# Side-chain changes in a minibinder against CotH

The target was spore coat protein CotH from Morganellaceae, possibly a single domain of it.

Target sequence: MKNKFYLIFIFLFSFKAFSHCGNKVNLKDGINLIDLNGDGKKDVVFYAKFENNTSHPSNTLTVFMKNESGKFNIVPLPNDIGFTWFDFKLSASEIKTQDYELRVKNGVYYIVFFHKKNNDDDIFGEYPVEFIKYDIKYNNEVPGISNYYWNYTKSYLTKKKYKNASDAITEYNIECSL

Starting binder: MSSEELREELNKLFEKFQQFLAEHQQNGQANDPKMRAEIQGYVDALNALITKFMEEEEEEEEEEEES

Structure prediction before any mutation:
Amino acid sequence: MKNKFYLIFIFLFSFKAFSHCGNKVNLKDGINLIDLNGDGKKDVVFYAKFENNTSHPSNTLTVFMKNESGKFNIVPLPNDIGFTWFDFKLSASEIKTQDYELRVKNGVYYIVFFHKKNNDDDIFGEYPVEFIKYDIKYNNEVPGISNYYWNYTKSYLTKKKYKNASDAITEYNIECSL
Amino acid sequence: MSSEELREELNKLFEKFQQFLAEHQQNGQANDPKMRAEIQGYVDALNALITKFMEEEEEEEEEEEES
Repeated sequence: MKNKFYLIFIFLFSFKAFSHCGNKVNLKDGINLIDLNGDGKKDVVFYAKFENNTSHPSNTLTVFMKNESGKFNIVPLPNDIGFTWFDFKLSASEIKTQDYELRVKNGVYYIVFFHKKNNDDDIFGEYPVEFIKYDIKYNNEVPGISNYYWNYTKSYLTKKKYKNASDAITEYNIECSL
Repeated sequence: MSSEELREELNKLFEKFQQFLAEHQQNGQANDPKMRAEIQGYVDALNALITKFMEEEEEEEEEEEES
């Protein structure tokens, strides 16, 4: 009786933990119309290549949220450093040092940003990868100004080291399921 | 203007905006007041075009459902 209840609880927790990972959203080049916050109104996700003076153009993602007045507000990156998410590969290699994924779970969209945490000049080395989850939030504390932002929710630093940050996604998907 | 023509105009403006943002991010000068003013100019222009594009897309969908 007690052991069956405990096993049922563990099984249910594990099953729901798999659903916590969300699914990667497939974006087409240019304008994507997506209801990002579930309000029934389409928002704009602009997905485009950016020439970054390397052999690997970055894929960029820029978000405009439709506010209550029907006006679109650009959503800045966390920490006031820009307005577009981008990936980066080292020139003449397959080594990705940072990337992002737009994911959806139960109709809720979010960004998972990830990057190698290197502490020295060896940019080709193996390092832990930090995964950071951001949700879209609205701040209604400033009258007359709509204020959408990427809100930090949690992060995960991988236990293993990786040369290519994309190889760490499997470890992240296991962790987010737990 | 058709939704296809509006999409092309939007893509052109977005490409200019992304090039502007990336150049300033590469140069490490994200907090320059002139940069902030130019960003607002791009956002205002994009807002106007996005609004027109979405209205045209919605109108085209309604016509297809009526047929």

Every structure and outcome below came from computation, with nothing measured in an assay.

## 1. A22M + E58D

A22M + E58D: predicted binding improved over the starting design, making this candidate the parent, the best design so far. In binder helix 1, A22 had reached only target F50. The longer, flexible methionine also covered target T60, T84 and F86, and binder Q18 gained a hydrogen bond to the target K49 backbone. Position 58 in helix 2 had no steady contact either way, so the extra nonpolar packing seemed the likelier cause.

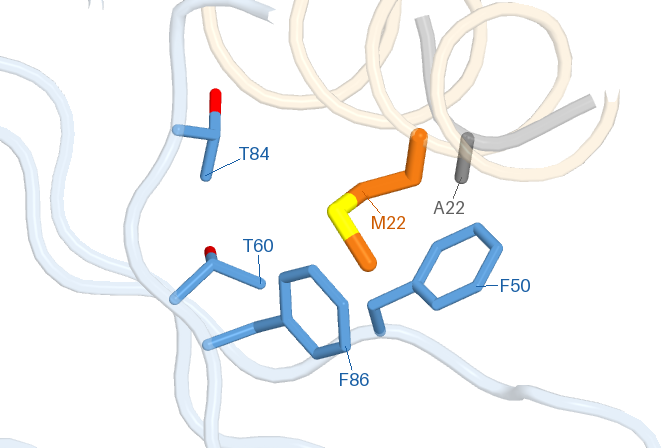
A22M beside target F50, T60, T84 and F86, with the old side chain gray, the new one orange and target residues blue. The close-ups each come from a single predicted structure, whose polar contacts are dashed; the text goes by what most predictions agree on, which may be fewer bonds.

## 2. E15L + L46E

E15L + L46E, compared with the parent, was predicted to preserve affinity, so the parent stayed. Leucine at 15 lay against target F46, as glutamate had, and glutamate at 46 in helix 2 kept the contact with target F64. Tolerance of these opposite swaps suggested that neither site was a tight hydrophobic pocket, though their effects could have cancelled.

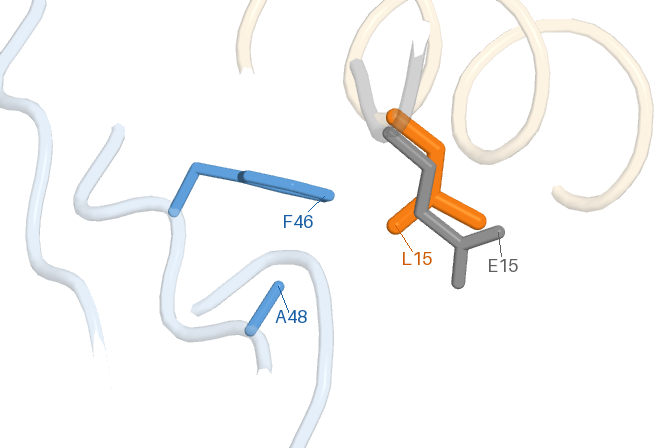
E15L with target F46 and A48.

## 3. E15A + Q25E + I39L

Once E15A + Q25E + I39L was made, the modelled interaction weakened, and the candidate was dropped. Binder Q25 had hydrogen-bonded to the backbone of target loop residues F83 and T84. Glutamate, which lacks the amide's donor group, only grazed that loop. Alanine at 15 lost target F46, while leucine at 39 in helix 2 still met target F83. The lost hydrogen bonds were a plausible cause, but not an isolated one.

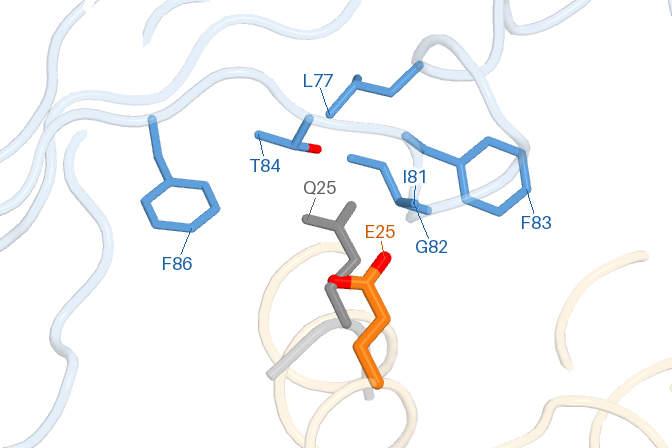
Q25E near target G82, F83 and T84.

## 4. R7E + I50A

R7E + I50A: computed binding improved, and both changes were carried forward. Binder R7 had hydrogen-bonded to the target I31 backbone, but in the starting model it also sat near the positive target K28. Glutamate made no steady contact, yet may have relieved that repulsion. In helix 2, the smaller alanine at 50 kept target F72 and gave up target V44. The new contacts alone did not explain the gain.

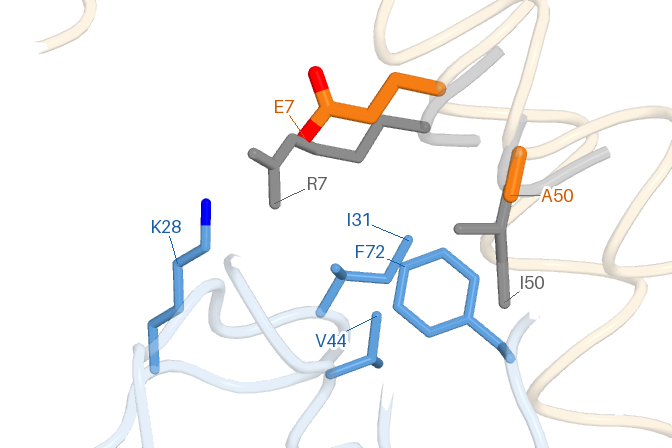
I50A and R7E with target K28, I31, V44 and F72.

## 5. L10K + F14Y + A30D

L10K + F14Y + A30D was predicted to reduce affinity sharply relative to the parent and was discarded. Binder K10 still touched target I31, and Y14 kept phenylalanine's partners, target I31, V44, F46 and F64. Placing a charge and a hydroxyl against this nonpolar strand surface may have cost more in lost hydration than it returned. In the binder's loop, D30 added a hydrogen bond to the target G82 backbone, while binder Q18 lost its bond to target K49.

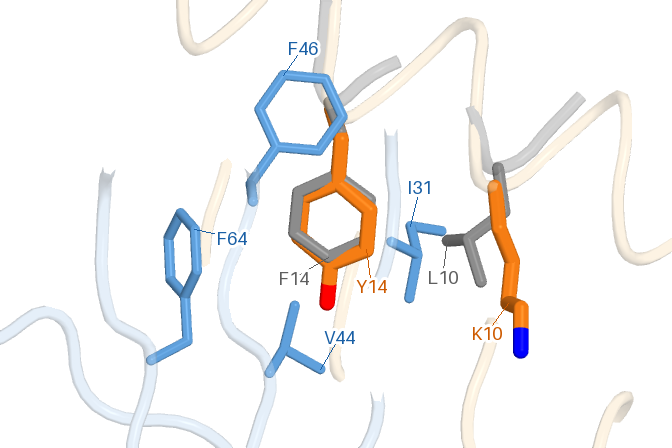
F14Y and L10K against target I31, V44, F46 and F64.

## 6. N11T + Q19R + V43I

With N11T + Q19R + V43I in place, the predicted interaction was about as strong as before, and the parent was retained. In helix 1, the changes at 11 and 19 loosened contacts with target I31 and F50, respectively. In helix 2, isoleucine's extra carbon let position 43 reach target I74. Small gains and losses may have balanced.

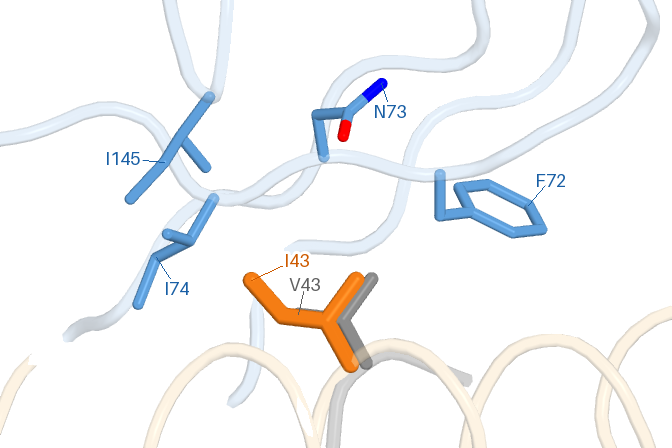
V43I near target F72, N73 and I74.

## 7. E7D + I39F

E7D + I39F: modelled binding deteriorated badly versus the parent, so neither change was kept. Neither acid at position 7 held a steady contact. Phenylalanine at 39 added target I74 to the existing contact with target F83, while binder Q18 lost its bond to the target K49 backbone. The bulky ring may have disturbed how the helices sat, but the contacts gave no clear reason for so large a drop.

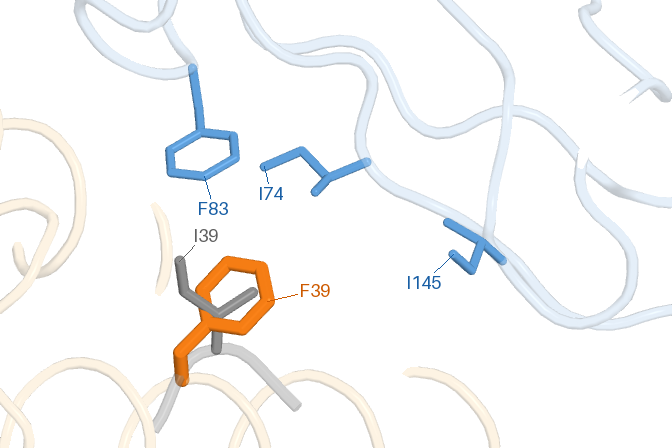
I39F with target I74 and F83.

## 8. L21E + Q25R

L21E + Q25R was expected to lower affinity compared with the parent, which remained in place. Binder L21 had rested on target I74 and F83. Glutamate kept F83 and hydrogen-bonded to the target F83 and T84 backbone and the T84 side chain. Arginine at 25 reached target F86 but kept only the T84 backbone bond of glutamine's pair. Elsewhere, binder F17, Q18 and M22 lost target F64, K49 and T60, respectively, suggesting that the loop bonds came at the expense of fit along the strands.

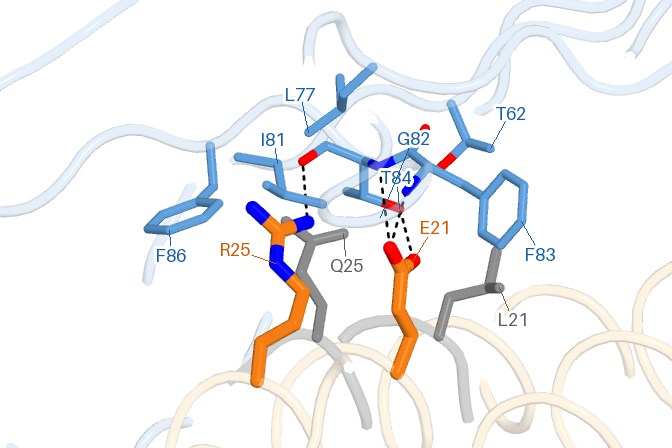
Q25R and L21E near target G82, F83, T84 and F86.

## 9. F14N + E15N + L46S

After F14N + E15N + L46S, the computed interaction was about as strong as the parent's, and the changes were not adopted. Asparagine at 14 gave up target I31, V44 and F64, kept target F46 and hydrogen-bonded to target T62. Binder N15 only brushed target K49 and F50, and S46 still met target F64. The binder sat in a different pose, so this said little about whether the original arrangement could spare the aromatic ring.

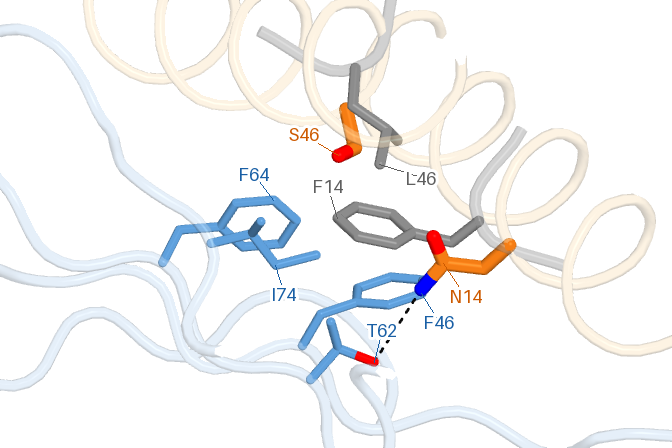
F14N and L46S with target F46, T62, F64 and I74, the old binder laid onto the new pose.

## 10. Q18L + L21E + E57Y

Q18L + L21E + E57Y: predicted binding improved, giving a new parent. Leucine at 18 traded hydrogen bonds to target K49 and T60 for packing against target T60 and T84. Binder E21 bonded to the target F83 backbone and to T84, and Y57 in helix 2 reached target L33, where glutamate had made no steady contact.

The pose shifted, taking binder F14 off target I31, V44 and F64 and onto T62. L21E had also appeared in candidate 8, so its value may have depended on its neighbours. Leucine at 18, with no hydrogen bonds to maintain, perhaps accommodated it better.

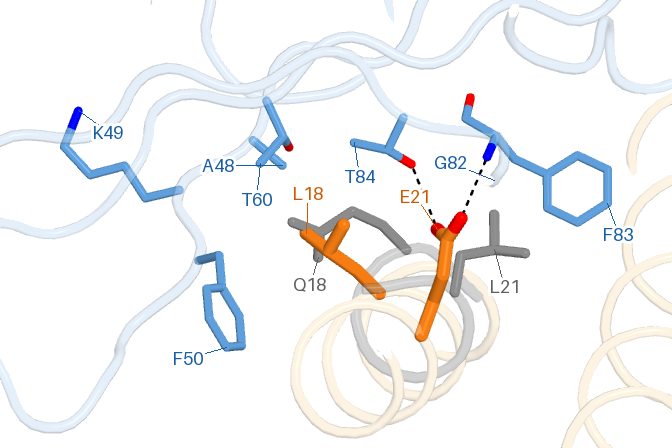
Q18L and L21E with target K49, T60, F83 and T84.

## 11. L18W + Q19Y + I39V

L18W + Q19Y + I39V, set against the parent, was predicted to cut affinity heavily and went no further. Tryptophan at 18 added target F50, S58 and F86 to leucine's partners, and tyrosine at 19 reached target E51. Valine at 39 stayed on target F83. However, binder M22 lost target F50 and binder L10 lost target F46. The large rings may have displaced useful packing, although the smaller valine could also have contributed.

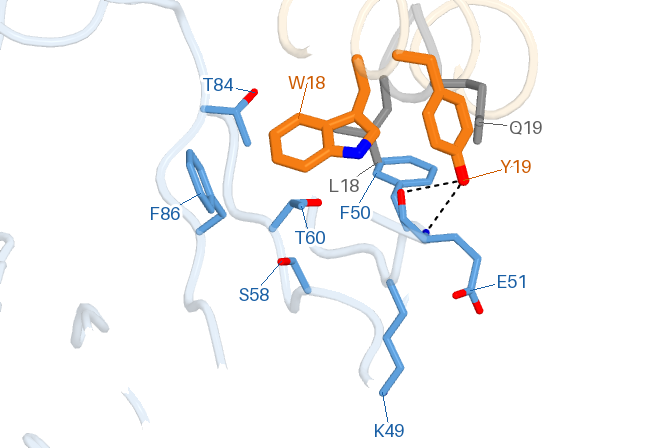
L18W and Q19Y near target F50, E51, S58, T60, T84 and F86.

## 12. E23K + M54L

Once E23K + M54L was introduced, the modelled interaction suffered, and the parent stood. Position 23 hardly met target F50 with either charge. In helix 2, leucine at 54 kept target L33 and F72 but exchanged V44 for K42. Binder D58 gained a salt bridge to target K42, while binder N47 lost its bond to the target I74 backbone. Helix 2 may have seated less well, though the charge reversal could not be excluded as a cause.

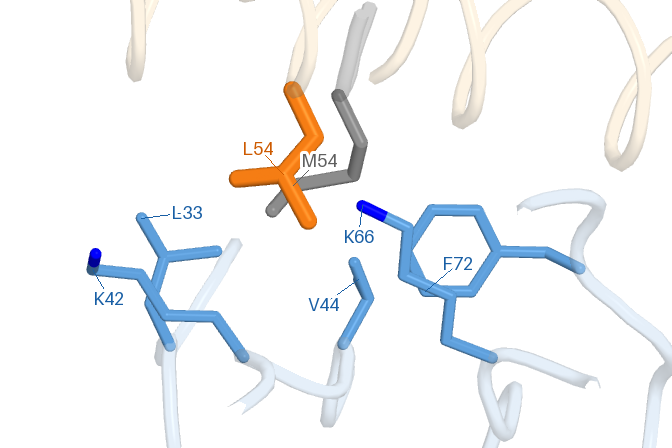
M54L with target L33, K42, V44 and F72.

## 13. Q25M + Y57R

Q25M + Y57R: computed binding fell below the parent's, and the pair was set aside. Binder Q25 only skimmed the target loop in this parent. Methionine settled against target G82, but its side chain could donate no hydrogen bond to the backbone there. Arginine at 57 largely lost tyrosine's contact with target L33, and binder M54 lost target V44. Thinner nonpolar packing by helix 2 was a reasonable explanation.

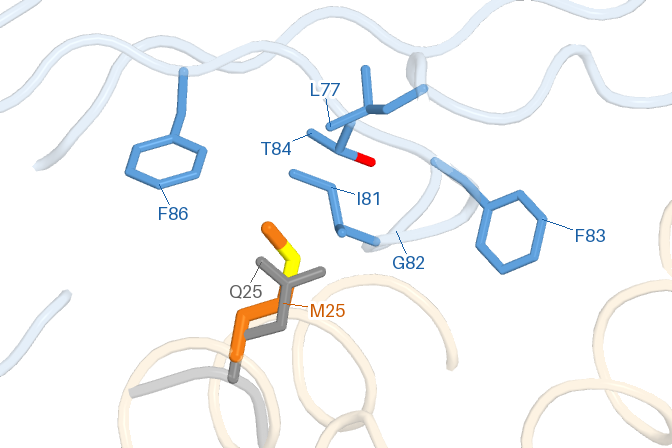
Q25M near target I81, G82, F83 and F86.

## 14. Q25R + T51V + M54V

Q25R + T51V + M54V was predicted to enhance affinity over the parent, and all three changes were kept. Arginine at 25 lay against target G82 and F86 and hydrogen-bonded to the target T84 backbone. Here it replaced a loosely engaged glutamine, whereas in candidate 8 it had replaced a well-bonded one, which might explain the different result.

Valine at 51 swapped threonine's bond to the target F72 backbone for packing on that residue, and binder N47 took up a bond to the same backbone. Valine at 54 retained only target F72. Binder E7 also formed a salt bridge with target K28. No single change could be credited.

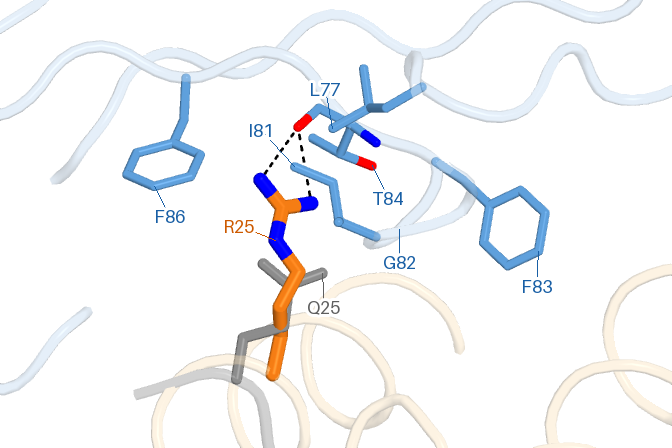
Q25R with target G82, T84 and F86.

## 15. F14I + E23M

With F14I + E23M made, the predicted interaction was severely undermined, so the parent was kept. Binder F14 had spanned target F46, A48 and T62, whereas the shorter, branched isoleucine reached only F46. Methionine at 23 drew away from target F50, as did binder Q19 and Q26. In this pose, nonpolar character at 14 was apparently not enough without the ring's reach, though E23M may have shared the blame.

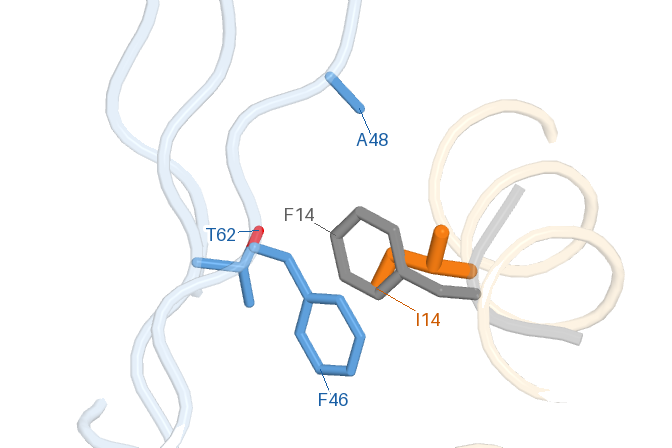
F14I against target F46, A48 and T62.

## 16. E21V + R36T + V43T

E21V + R36T + V43T: modelled binding dropped steeply versus the parent, and the candidate was rejected. Valine at 21 could not reproduce glutamate's hydrogen bond to the target F83 backbone and made only glancing contact there. Binder R25 also lost target G82. Position 36 in helix 2 had no steady contact either way, while threonine at 43 put a hydroxyl near the nonpolar target I74. A loosened hold on the loop seemed the likeliest cause.

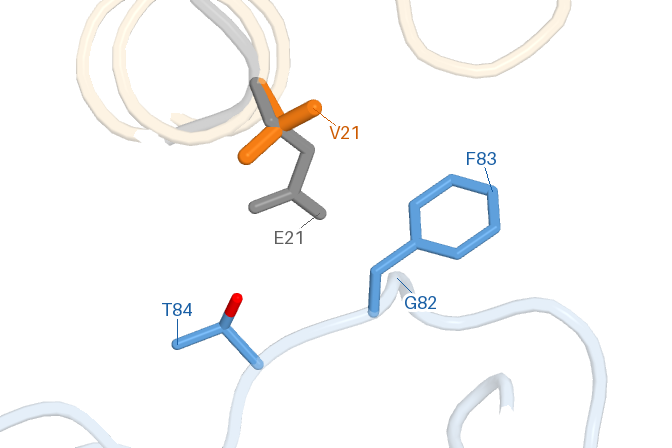
E21V near target G82, F83 and T84.

## 17. E23N + R36K

E23N + R36K was predicted to leave affinity about level with the parent's and was not taken up. Asparagine at 23 touched target F50 as glutamate had, and lysine at 36, like arginine, found no steady partner. Neither original side chain appeared essential.

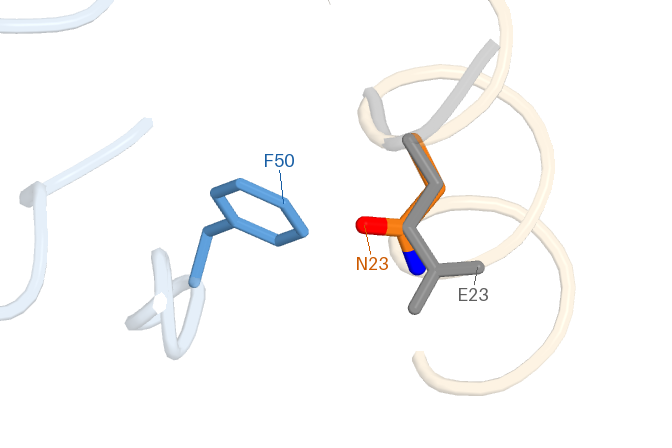
E23N beside target F50.

## The resulting design and what the target wants

Candidate 14 was the best overall, with a confidently modelled interface and far better predicted binding than the start. It carried R7E + Q18L + L21E + A22M + Q25R + I50A + T51V + M54V + E57Y + E58D.

Final binder: MSSEELEEELNKLFEKFLQFEMEHRQNGQANDPKMRAEIQGYVDALNALAVKFVEEYDEEEEEEEES

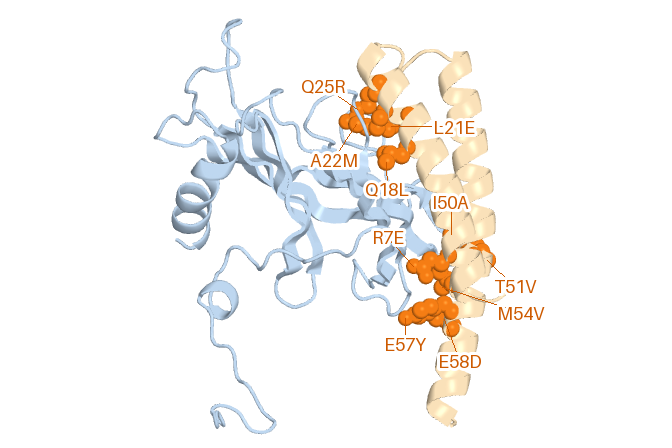
The final complex, with the target pale blue, the binder pale orange and side chains that differ from the start as orange spheres.

Because changes always came in groups, the preferences at single positions were inferences. Along helix 1, the predictions favored nonpolar side chains: L10 on target I31 and F46, F14 across target F46, A48 and T62, F17 on target I74 and F83, L18 on target A48, T60 and T84, and M22 on target F50, T84 and F86. The target's G82 to T84 loop suited long polar side chains able to bond with its backbone, namely binder E21 and R25, although that pair was favored only alongside the other later changes.

On helix 2, the predictions favored I39 against target F83, compact A50, V51 and V54 around target F72, N47 bonding to that residue's backbone, and Y57 over target L33. Acidic residues suited the edges, with binder E7 pairing with target K28, and binder D58 and E61 with target K42.

The predictions argued against candidates with lysine at binder position 10, tyrosine or isoleucine at 14, tryptophan at 18, valine at 21, or any tested replacement of I39. Extra contacts from bulky rings were no guarantee of stronger predicted binding, especially when neighbouring residues lost theirs.